The target is the resolvase/invertase-type recombinase catalytic domain-containing protein.

Target sequence: MKIQKPPETLHAPRLKAIDRFQVVVYLAKTDSRFPELEMRSCEQYAHAFNWGVSLTVVDDDFETPPERRSNLQVALQRVKDQRAGAILIASKAAISPIDGEYEEFARQVEKAGGFLQVTRR

Starting binder: SSDLYFMYDDRGEPHPLTEAQSDEYRALFREVAGLAQEVRRTGDPEVEAALREASDAYNARIQEIRDEANRQ

This is the structural model for those sequences.
Amino acid sequence: MKIQKPPETLHAPRLKAIDRFQVVVYLAKTDSRFPELEMRSCEQYAHAFNWGVSLTVVDDDFETPPERRSNLQVALQRVKDQRAGAILIASKAAISPIDGEYEEFARQVEKAGGFLQVTRR
Amino acid sequence: SSDLYFMYDDRGEPHPLTEAQSDEYRALFREVAGLAQEVRRTGDPEVEAALREASDAYNARIQEIRDEANRQ
Repeated sequence: MKIQKPPETLHAPRLKAIDRFQVVVYLAKTDSRFPELEMRSCEQYAHAFNWGVSLTVVDDDFETPPERRSNLQVALQRVKDQRAGAILIASKAAISPIDGEYEEFARQVEKAGGFLQVTRR
Repeated sequence: SSDLYFMYDDRGEPHPLTEAQSDEYRALFREVAGLAQEVRRTGDPEVEAALREASDAYNARIQEIRDEANRQ
């Protein structure tokens, strides 16, 4: 069996596969409906910039603070691991209606080396 | 930066980037990320147009590197 992954080092530096610019789409369900319009907004935005969507994740507990939402943290980890350059959200409300929580999460994405992009237009 | 970069060709084989290609990649990524952060902060349509140009340049250069890897 042939191994397709490159070898990883045990120390820095990190070994990174590069490709077309990759993003994670993050969706928050605010009710029982799947957020289809929000997903389409994110997909259309990525398409307009010719960005690859490497992962789409959904959280269904909008009352949980961002730091405890498991799938939002998965999206952040993808940026930390440099498997994605950005996280796309349809609106700031996907993160939090509280500006301080939104801005803190956006700062964490920037610290990880990527960016948080709002796609709503 | 201490990051090492590689590109999978269409056959699934890894090709390391040269130092020059790695420098180009880092510069293109920084340009996209910097412009995207400015779009987030300002909402300026001229900055958004610049982001589109930077994104196109990033993806075009990545495709050129991939095409070269496929020829090896």

Every structure and binding effect described here is a computational prediction, not a measurement.

## Mutant 1: Asp3Tyr and Phe29Asp

Binder Asp3, in a loop, forms salt bridges with target Arg14 and Lys16, while Phe29, in the binder's first helix, rests on target Phe21, Gly85 and Gly113. When introduced together, Asp3Tyr and Phe29Asp severely impair predicted binding. The mutant cannot be placed reliably on the target, so its contacts are unknown. Lost charge pairing or a carboxylate on a nonpolar patch could be responsible.

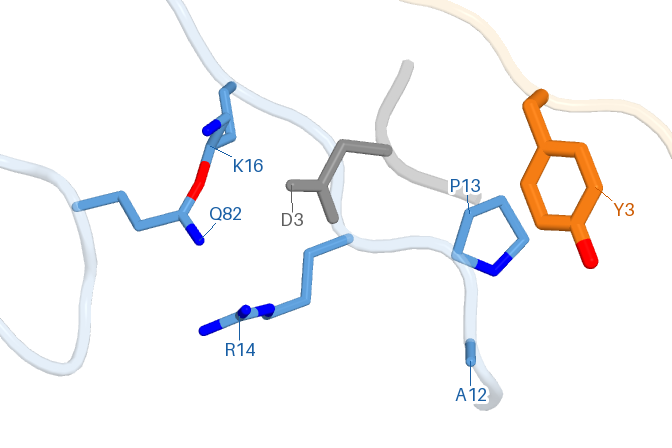
Asp3Tyr laid onto the reference pose, with the old side chain gray, the new one orange and target residues, including Arg14 and Lys16, blue. Throughout, dashed lines are the polar contacts of just the one model drawn; the text follows the consensus of the predictions, so the two can differ.

## Mutant 2: Met7Leu

Met7, on the binder's first strand, lies against target Ile18. Met7Leu gives an improved predicted affinity, and this mutant becomes the reference. Leucine only grazes Ile18. Elsewhere, binder Glu48 gains a salt bridge to target Arg121, while a contact with target Ala17 and hydrogen bonds to the target's Phe49 backbone disappear. These mixed changes do not clearly explain the gain.

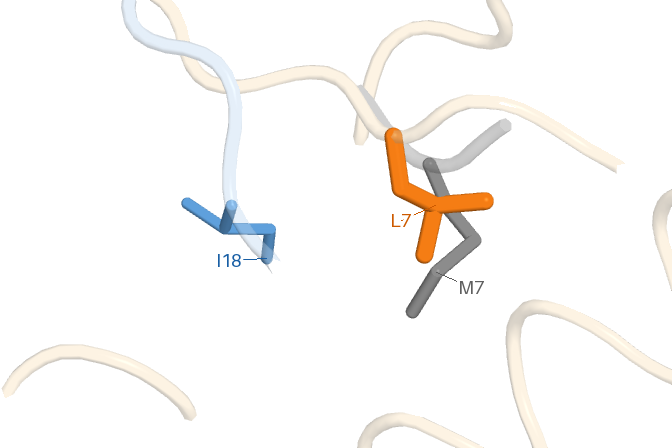
Met7Leu beside target Ile18.

## Mutant 3: Arg66Glu

Arg66, in the binder's second helix, forms a salt bridge with target Asp19. Arg66Glu is predicted to be affinity-reducing. Glutamate finds no stable partner, and the likely cost is the exchange of a complementary charge for one that Asp19 repels.

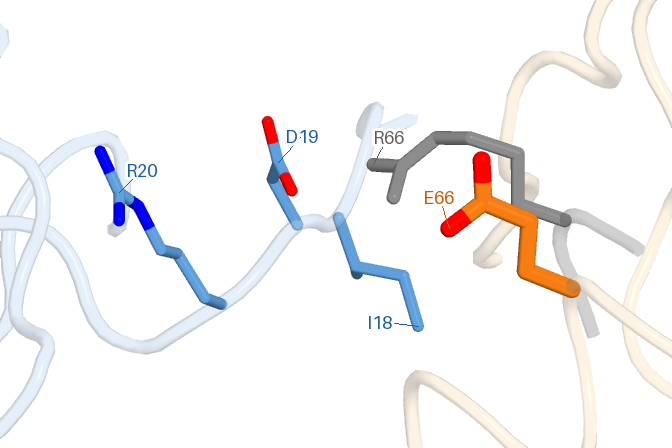
Arg66Glu near target Ile18, Asp19 and Arg20.

## Mutant 4: Asn59Arg

Binder Asn59, in the second helix, touches target Arg20 and hydrogen-bonds to the target backbone at Phe21 and Asn50. With Asn59Arg, the modelled association seems to deteriorate sharply. Arginine rests against Asn50 but makes neither bond, and new hydrogen bonds elsewhere do not compensate. The short amide probably matches the spacing of backbone groups that arginine overshoots.

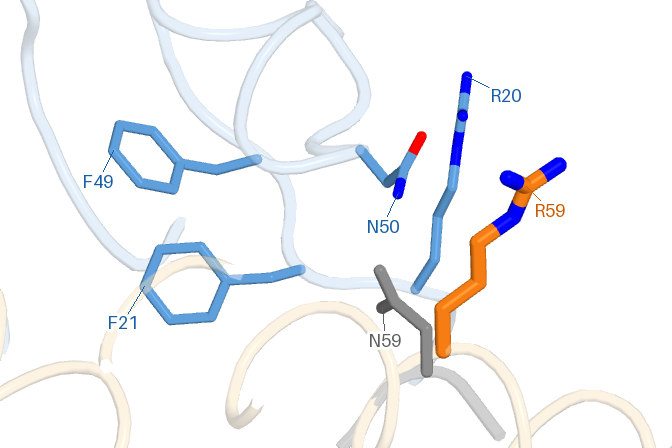
Asn59Arg among target Arg20, Phe21, Phe49 and Asn50.

## Mutant 5: Tyr58Met

Binder Tyr58, on the same helix, covers target Arg20 and Phe21. When introduced into the reference, Tyr58Met greatly impairs predicted binding. Methionine keeps only the Phe21 contact, suggesting that a broad, rigid ring spans the two residues better than a narrow, flexible chain.

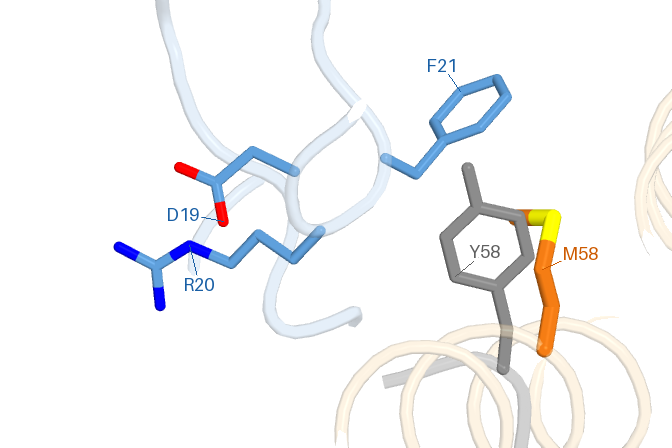
Tyr58Met beside target Asp19, Arg20 and Phe21.

## Mutant 6: Phe6Tyr

Phe6, on the binder's first strand, contacts target Leu15, Lys16 and Ala17, and its backbone pairs with target Lys16 and Ile18. Phe6Tyr gives a compromised computed affinity. Tyrosine retains all these interactions and also reaches target Pro6 and Pro7, so lost contacts are not the explanation. Partial burial of an unpaired hydroxyl is one possibility.

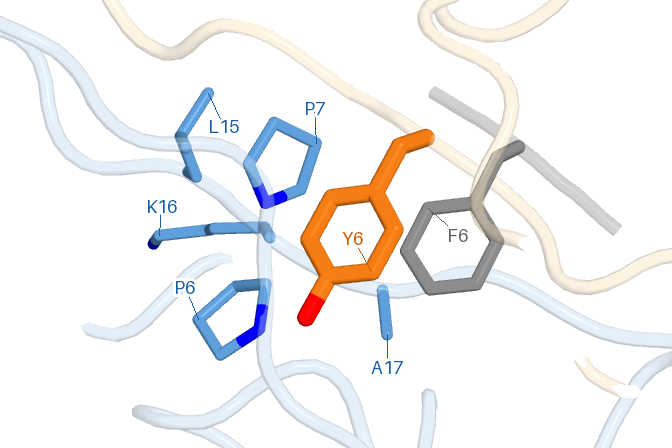
Phe6Tyr with target Pro6, Pro7 and Leu15 through Ala17.

## Mutant 7: Asp3Met and Phe29Tyr

In the reference, binder Asp3 pairs with target Lys16, and binder Phe29 sits on target Phe21, Gly85 and Gly113. The prediction for Asp3Met with Phe29Tyr is affinity-reducing. Methionine lies along target Arg14 through Lys16 without a salt bridge, while tyrosine keeps Phe21 and Gly85 and hydrogen-bonds to the Gly113 backbone. Binder Glu48 also loses its bridge to target Arg121. Lost charge pairing may outweigh the new contacts, though neither substitution is tested alone.

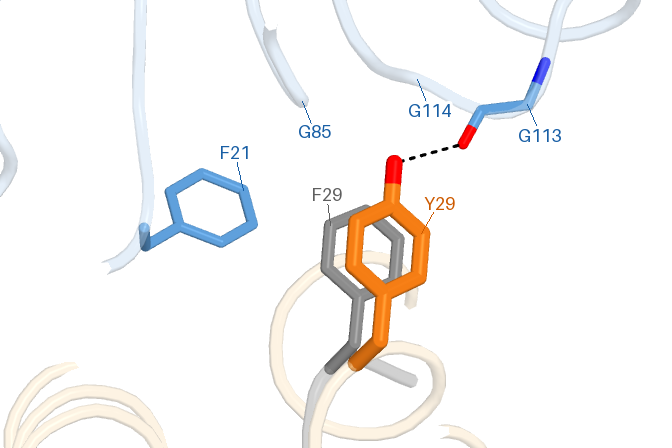
Phe29Tyr near target Phe21, Gly85 and Gly113.

## Mutant 8: Ser2Tyr and Phe29Lys

Ser2, in the binder's opening loop, brushes target Pro13 and Arg14, and binder Phe29 occupies the patch around target Phe21. With Ser2Tyr and Phe29Lys, the modelled association seems to hold, and the reference is unchanged. Tyrosine settles on Pro13 and adds a backbone hydrogen bond with Arg14. Lysine trades the ring's packing for a hydrogen bond to target Gln82. A gain at one site could be masking a loss at the other.

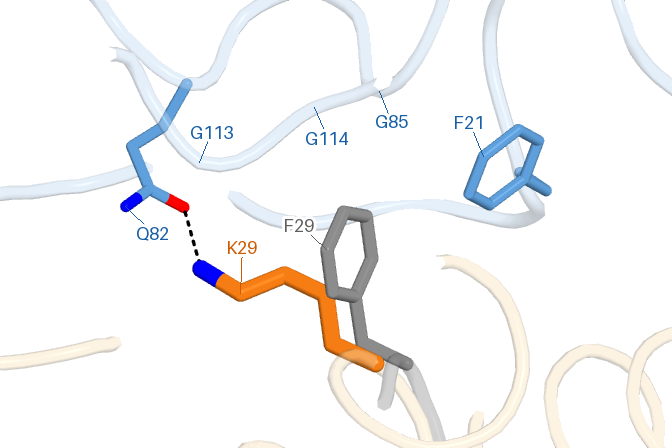
Phe29Lys near target Phe21, Gln82 and Gly85.

## Mutant 9: Ser2Asn and Pro16Leu

Binder Ser2 has only a glancing contact with target Pro13 and Arg14, and Pro16, on the binder's second strand, has no stable partner. Introduced together, Ser2Asn and Pro16Leu improve predicted binding, and both are carried forward. Asparagine remains as loosely engaged as serine, and leucine just reaches target Leu15. Such faint contacts neither explain the gain nor show which substitution supplies it.

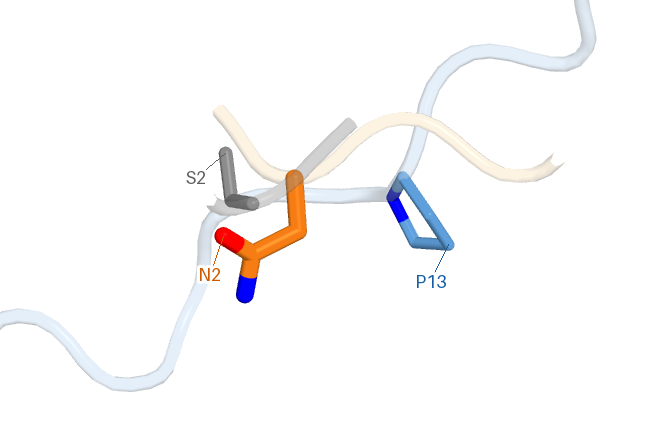
Ser2Asn beside target Pro13.

## Mutant 10: Leu17Glu

Leu17, in a binder loop, leans on target Ile18. Leu17Glu gives a lower predicted affinity. Glutamate makes no lasting contact and the binder shifts, gaining hydrogen bonds to target Asp19 and Asn50 but losing the salt bridge to target Lys16. A charged side chain is probably a poor cover for the hydrophobic Ile18.

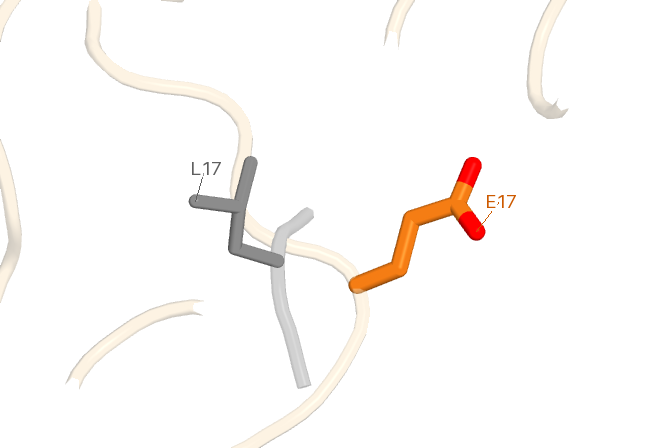
Leu17Glu, with the old binder laid onto the new pose and no target residue close enough to draw.

## Mutant 11: Leu16Met and Phe29Tyr

Binder Leu16 skims target Leu15, and binder Phe29 contacts target Phe21, Gly85 and Gly113. Leu16Met with Phe29Tyr is computed to be affinity-neutral, and neither is kept. Methionine meets Leu15 more fully, while tyrosine retains Phe21 and Gly85 but not Gly113. The contrast with mutant 7 hints that Asp3Met contributes to that loss, although the backgrounds differ and Leu16Met could be compensating here.

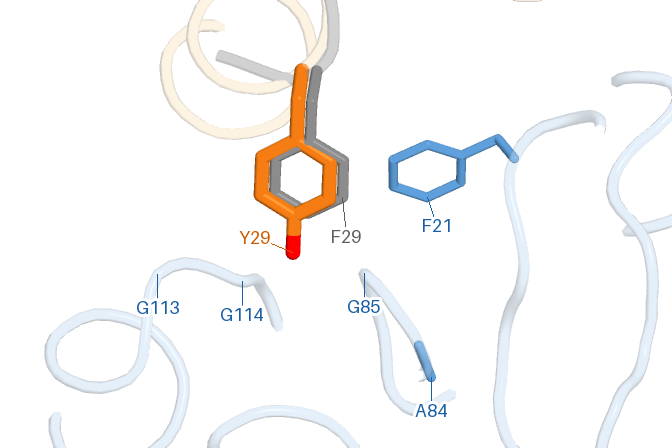
Phe29Tyr among target Phe21, Ala84, Gly85 and Gly113.

## Mutant 12: Phe6Tyr

In the current reference, binder Phe6 still lies along target Leu15, Lys16 and Ala17. With Phe6Tyr, the predicted association again seems to deteriorate. Tyrosine preserves the packing and backbone bonds, this time without reaching the target prolines. A loss in both backgrounds points to the hydroxyl itself, perhaps through the cost of stripping away its water.

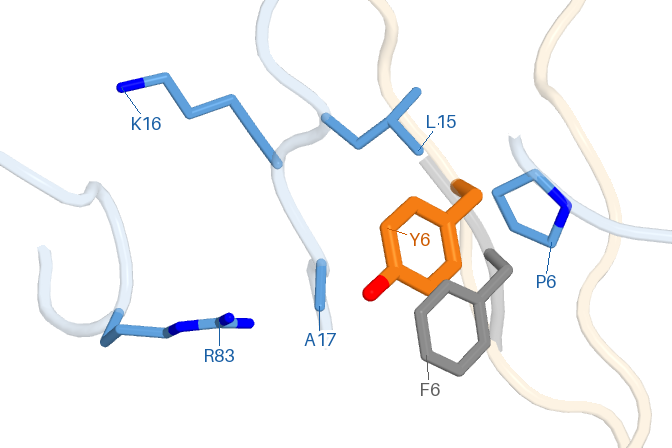
Phe6Tyr near target Leu15, Lys16, Ala17 and Arg83.

## Mutant 13: Ala36Gly

Ala36, in the binder's first helix, sets its methyl group against target Phe115. When introduced, Ala36Gly improves predicted binding and joins the reference. Glycine scarcely touches target Phe115 and Gln117, but binder Gln37 now meets Phe115 and hydrogen-bonds to the target's Gly114 backbone, and binder Arg40 gains a salt bridge to target Glu103. Glycine usually destabilizes a helix, but removing the methyl may let these neighbors seat better.

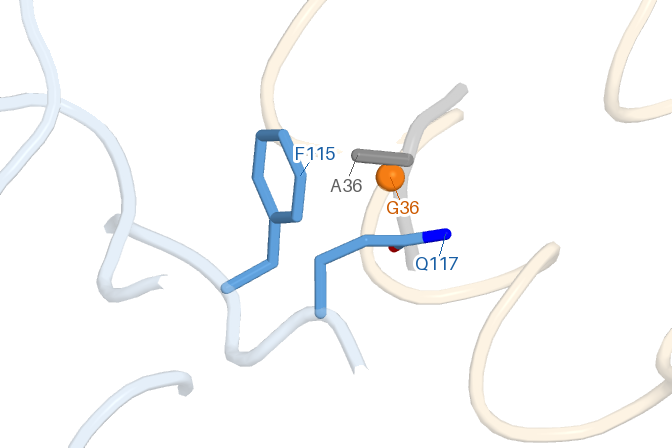
Ala36Gly opposite target Phe115 and Gln117.

## Mutant 14: Gln37Arg

Binder Gln37 lies against target Glu110 and Phe115 and bonds to the backbone of target Gly114. Gln37Arg gives a conserved predicted affinity and is not retained. Arginine reproduces these interactions without forming a salt bridge to Glu110, so a long hydrogen-bond donor appears sufficient, charged or not.

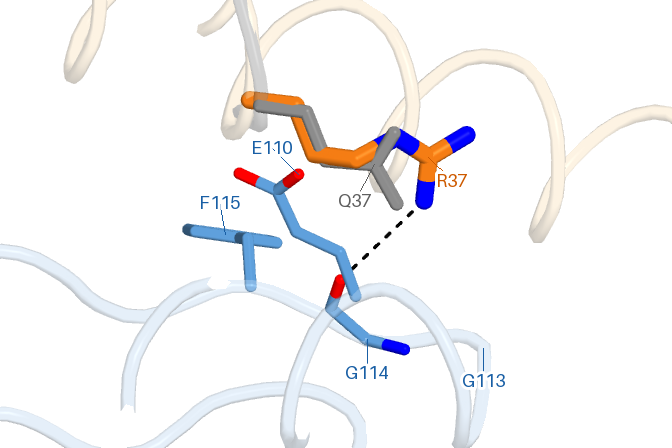
Gln37Arg beside target Glu110, Gly114 and Phe115.

## Mutant 15: Asp3Glu and Leu4Tyr

Binder Asp3 pairs with target Lys16. Leu4, on the binder's first strand, touches target Leu15 and shares backbone hydrogen bonds with target Arg14 and Lys16. Asp3Glu with Leu4Tyr is predicted to be affinity-neutral, leaving the reference in place. Glutamate bridges both Arg14 and Lys16, and tyrosine adds target Pro13 while preserving the strand pairing. Contacts lost elsewhere, with target Gln82 and Phe49, may offset these additions.

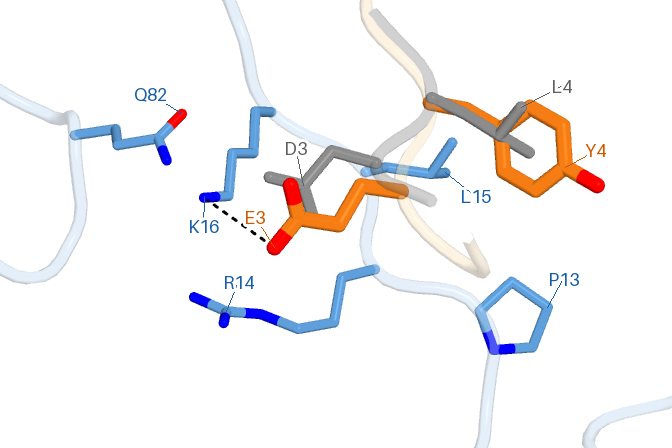
Asp3Glu and Leu4Tyr along target Pro13 through Lys16.

## Mutant 16: Asp3His

Binder Asp3 both touches target Lys16 and complements its charge. With Asp3His, the modelled association seems to hold, and aspartate stays in the reference. Histidine rests against target Arg14 and Lys16 with no salt bridge. That bridge thus appears replaceable, which argues against its loss alone explaining mutants 1 and 7.

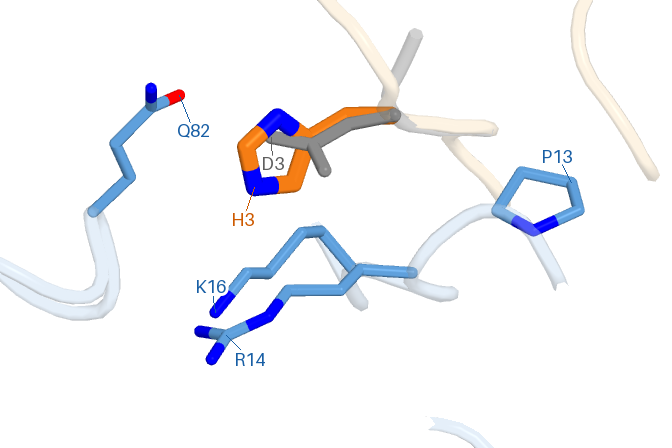
Asp3His near target Arg14 and Lys16.

## Mutant 17: Tyr5Val and Phe6Trp

On the binder's first strand, Tyr5 contacts target Lys16 and Ile18 and hydrogen-bonds to target Gln82, while its neighbor Phe6 pairs with the target backbone. Introduced together, Tyr5Val and Phe6Trp impair predicted binding. Valine has no steady partner, and tryptophan instead meets target Gln4, Lys5 and Pro6. Backbone bonds to target Arg14, Lys16 and Ile18 are lost. Disrupted strand pairing is the likely cause, though either substitution could trigger it.

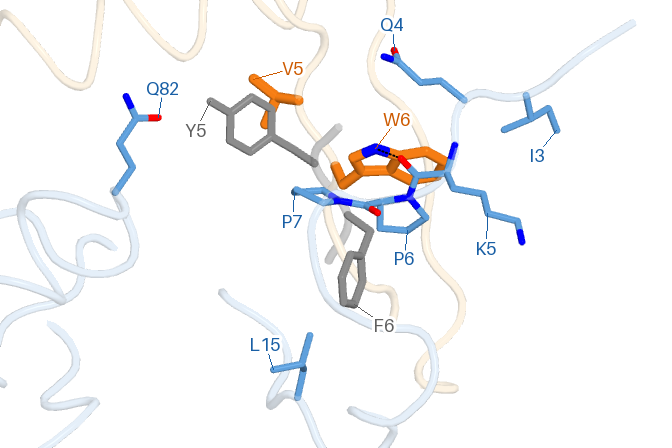
Tyr5Val and Phe6Trp with target Ile3 through Pro7, Leu15 and Gln82.

## Mutant 18: Arg52Met

Arg52, in the binder's second helix, lies on target Phe49 and hydrogen-bonds to the backbone of target Ala48. Arg52Met leaves the computed affinity about the same and is not kept. Methionine loses the bond but retains Phe49, and binder Glu48 gains a salt bridge to target Arg121. Nonpolar contact with the ring may be this position's main contribution.

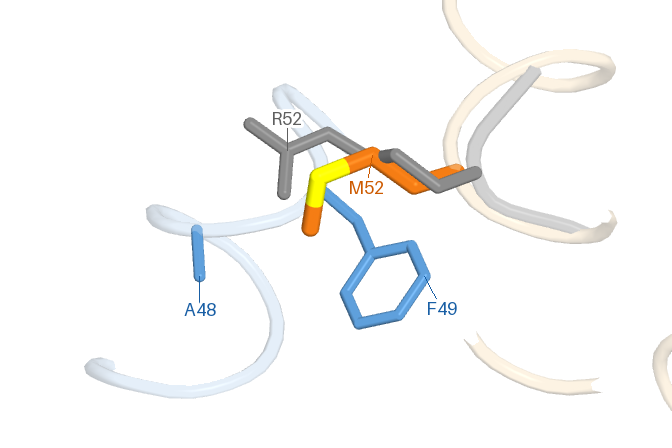
Arg52Met beside target Ala48 and Phe49.

## Mutant 19: Arg52Lys and Ser55Thr

Binder Arg52 engages target Ala48 and Phe49, and Ser55, one helical turn along the binder, touches and hydrogen-bonds to target Trp51. The prediction for Arg52Lys with Ser55Thr is affinity-neutral, so the reference stands. Lysine keeps the Phe49 contact without the Ala48 bond, and threonine keeps both interactions with Trp51. A long aliphatic stem and a small hydroxyl side chain seem to preserve what matters.

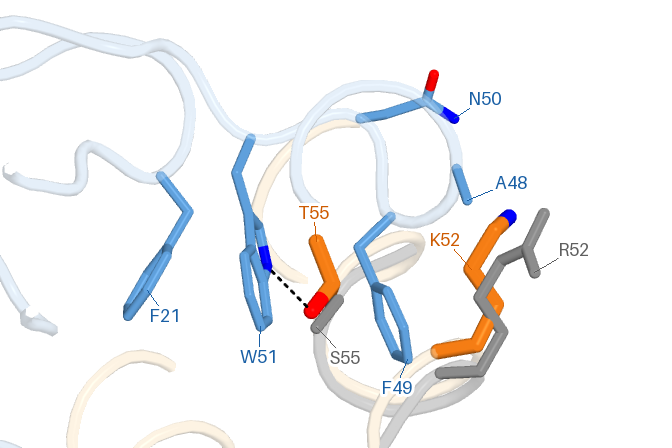
Arg52Lys and Ser55Thr near target Ala48, Phe49 and Trp51.

## The best design and what the predictions favor

The best design is mutant 13, which carries Ser2Asn, Met7Leu, Pro16Leu and Ala36Gly. Its interface is modelled with confidence, and its predicted binding is far better than that of the starting binder.

Final binder: SNDLYFLYDDRGEPHLLTEAQSDEYRALFREVAGLGQEVRRTGDPEVEAALREASDAYNARIQEIRDEANRQ

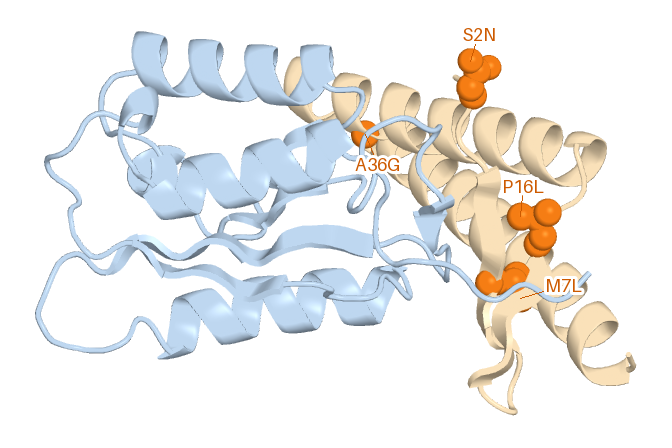
The final complex, with the target pale blue, the binder pale orange and side chains that differ from the start as orange spheres.

The predictions favor a binder that pairs a strand, through positions 4 and 6, with the target backbone from Arg14 to Ile18. Binder position 6 does better as phenylalanine than tyrosine, and position 17 as a hydrophobic leucine against target Ile18 than as glutamate. Leucine at binder position 7 and the Asn2/Leu16 pair help for reasons the contacts leave unclear.

The binder's second helix carries the positions most sensitive to single substitutions: an aromatic ring at 58 over target Arg20 and Phe21, and a short amide at 59 bonding to the target backbone. A positive charge at binder position 66 complements target Asp19. On the first helix, the predictions favor glycine at 36 opposite target Phe115, beside a long hydrogen-bond donor at 37. Binder Phe29 is a reasonable default, though it is never varied alone.

Binder positions 3, 4, 37, 52 and 55 accept some variation without predicted gain. The models argue against acids at 17 or 66, and possibly 29, as well as arginine at 59, methionine at 58 and substitutions that disturb the strand pairing.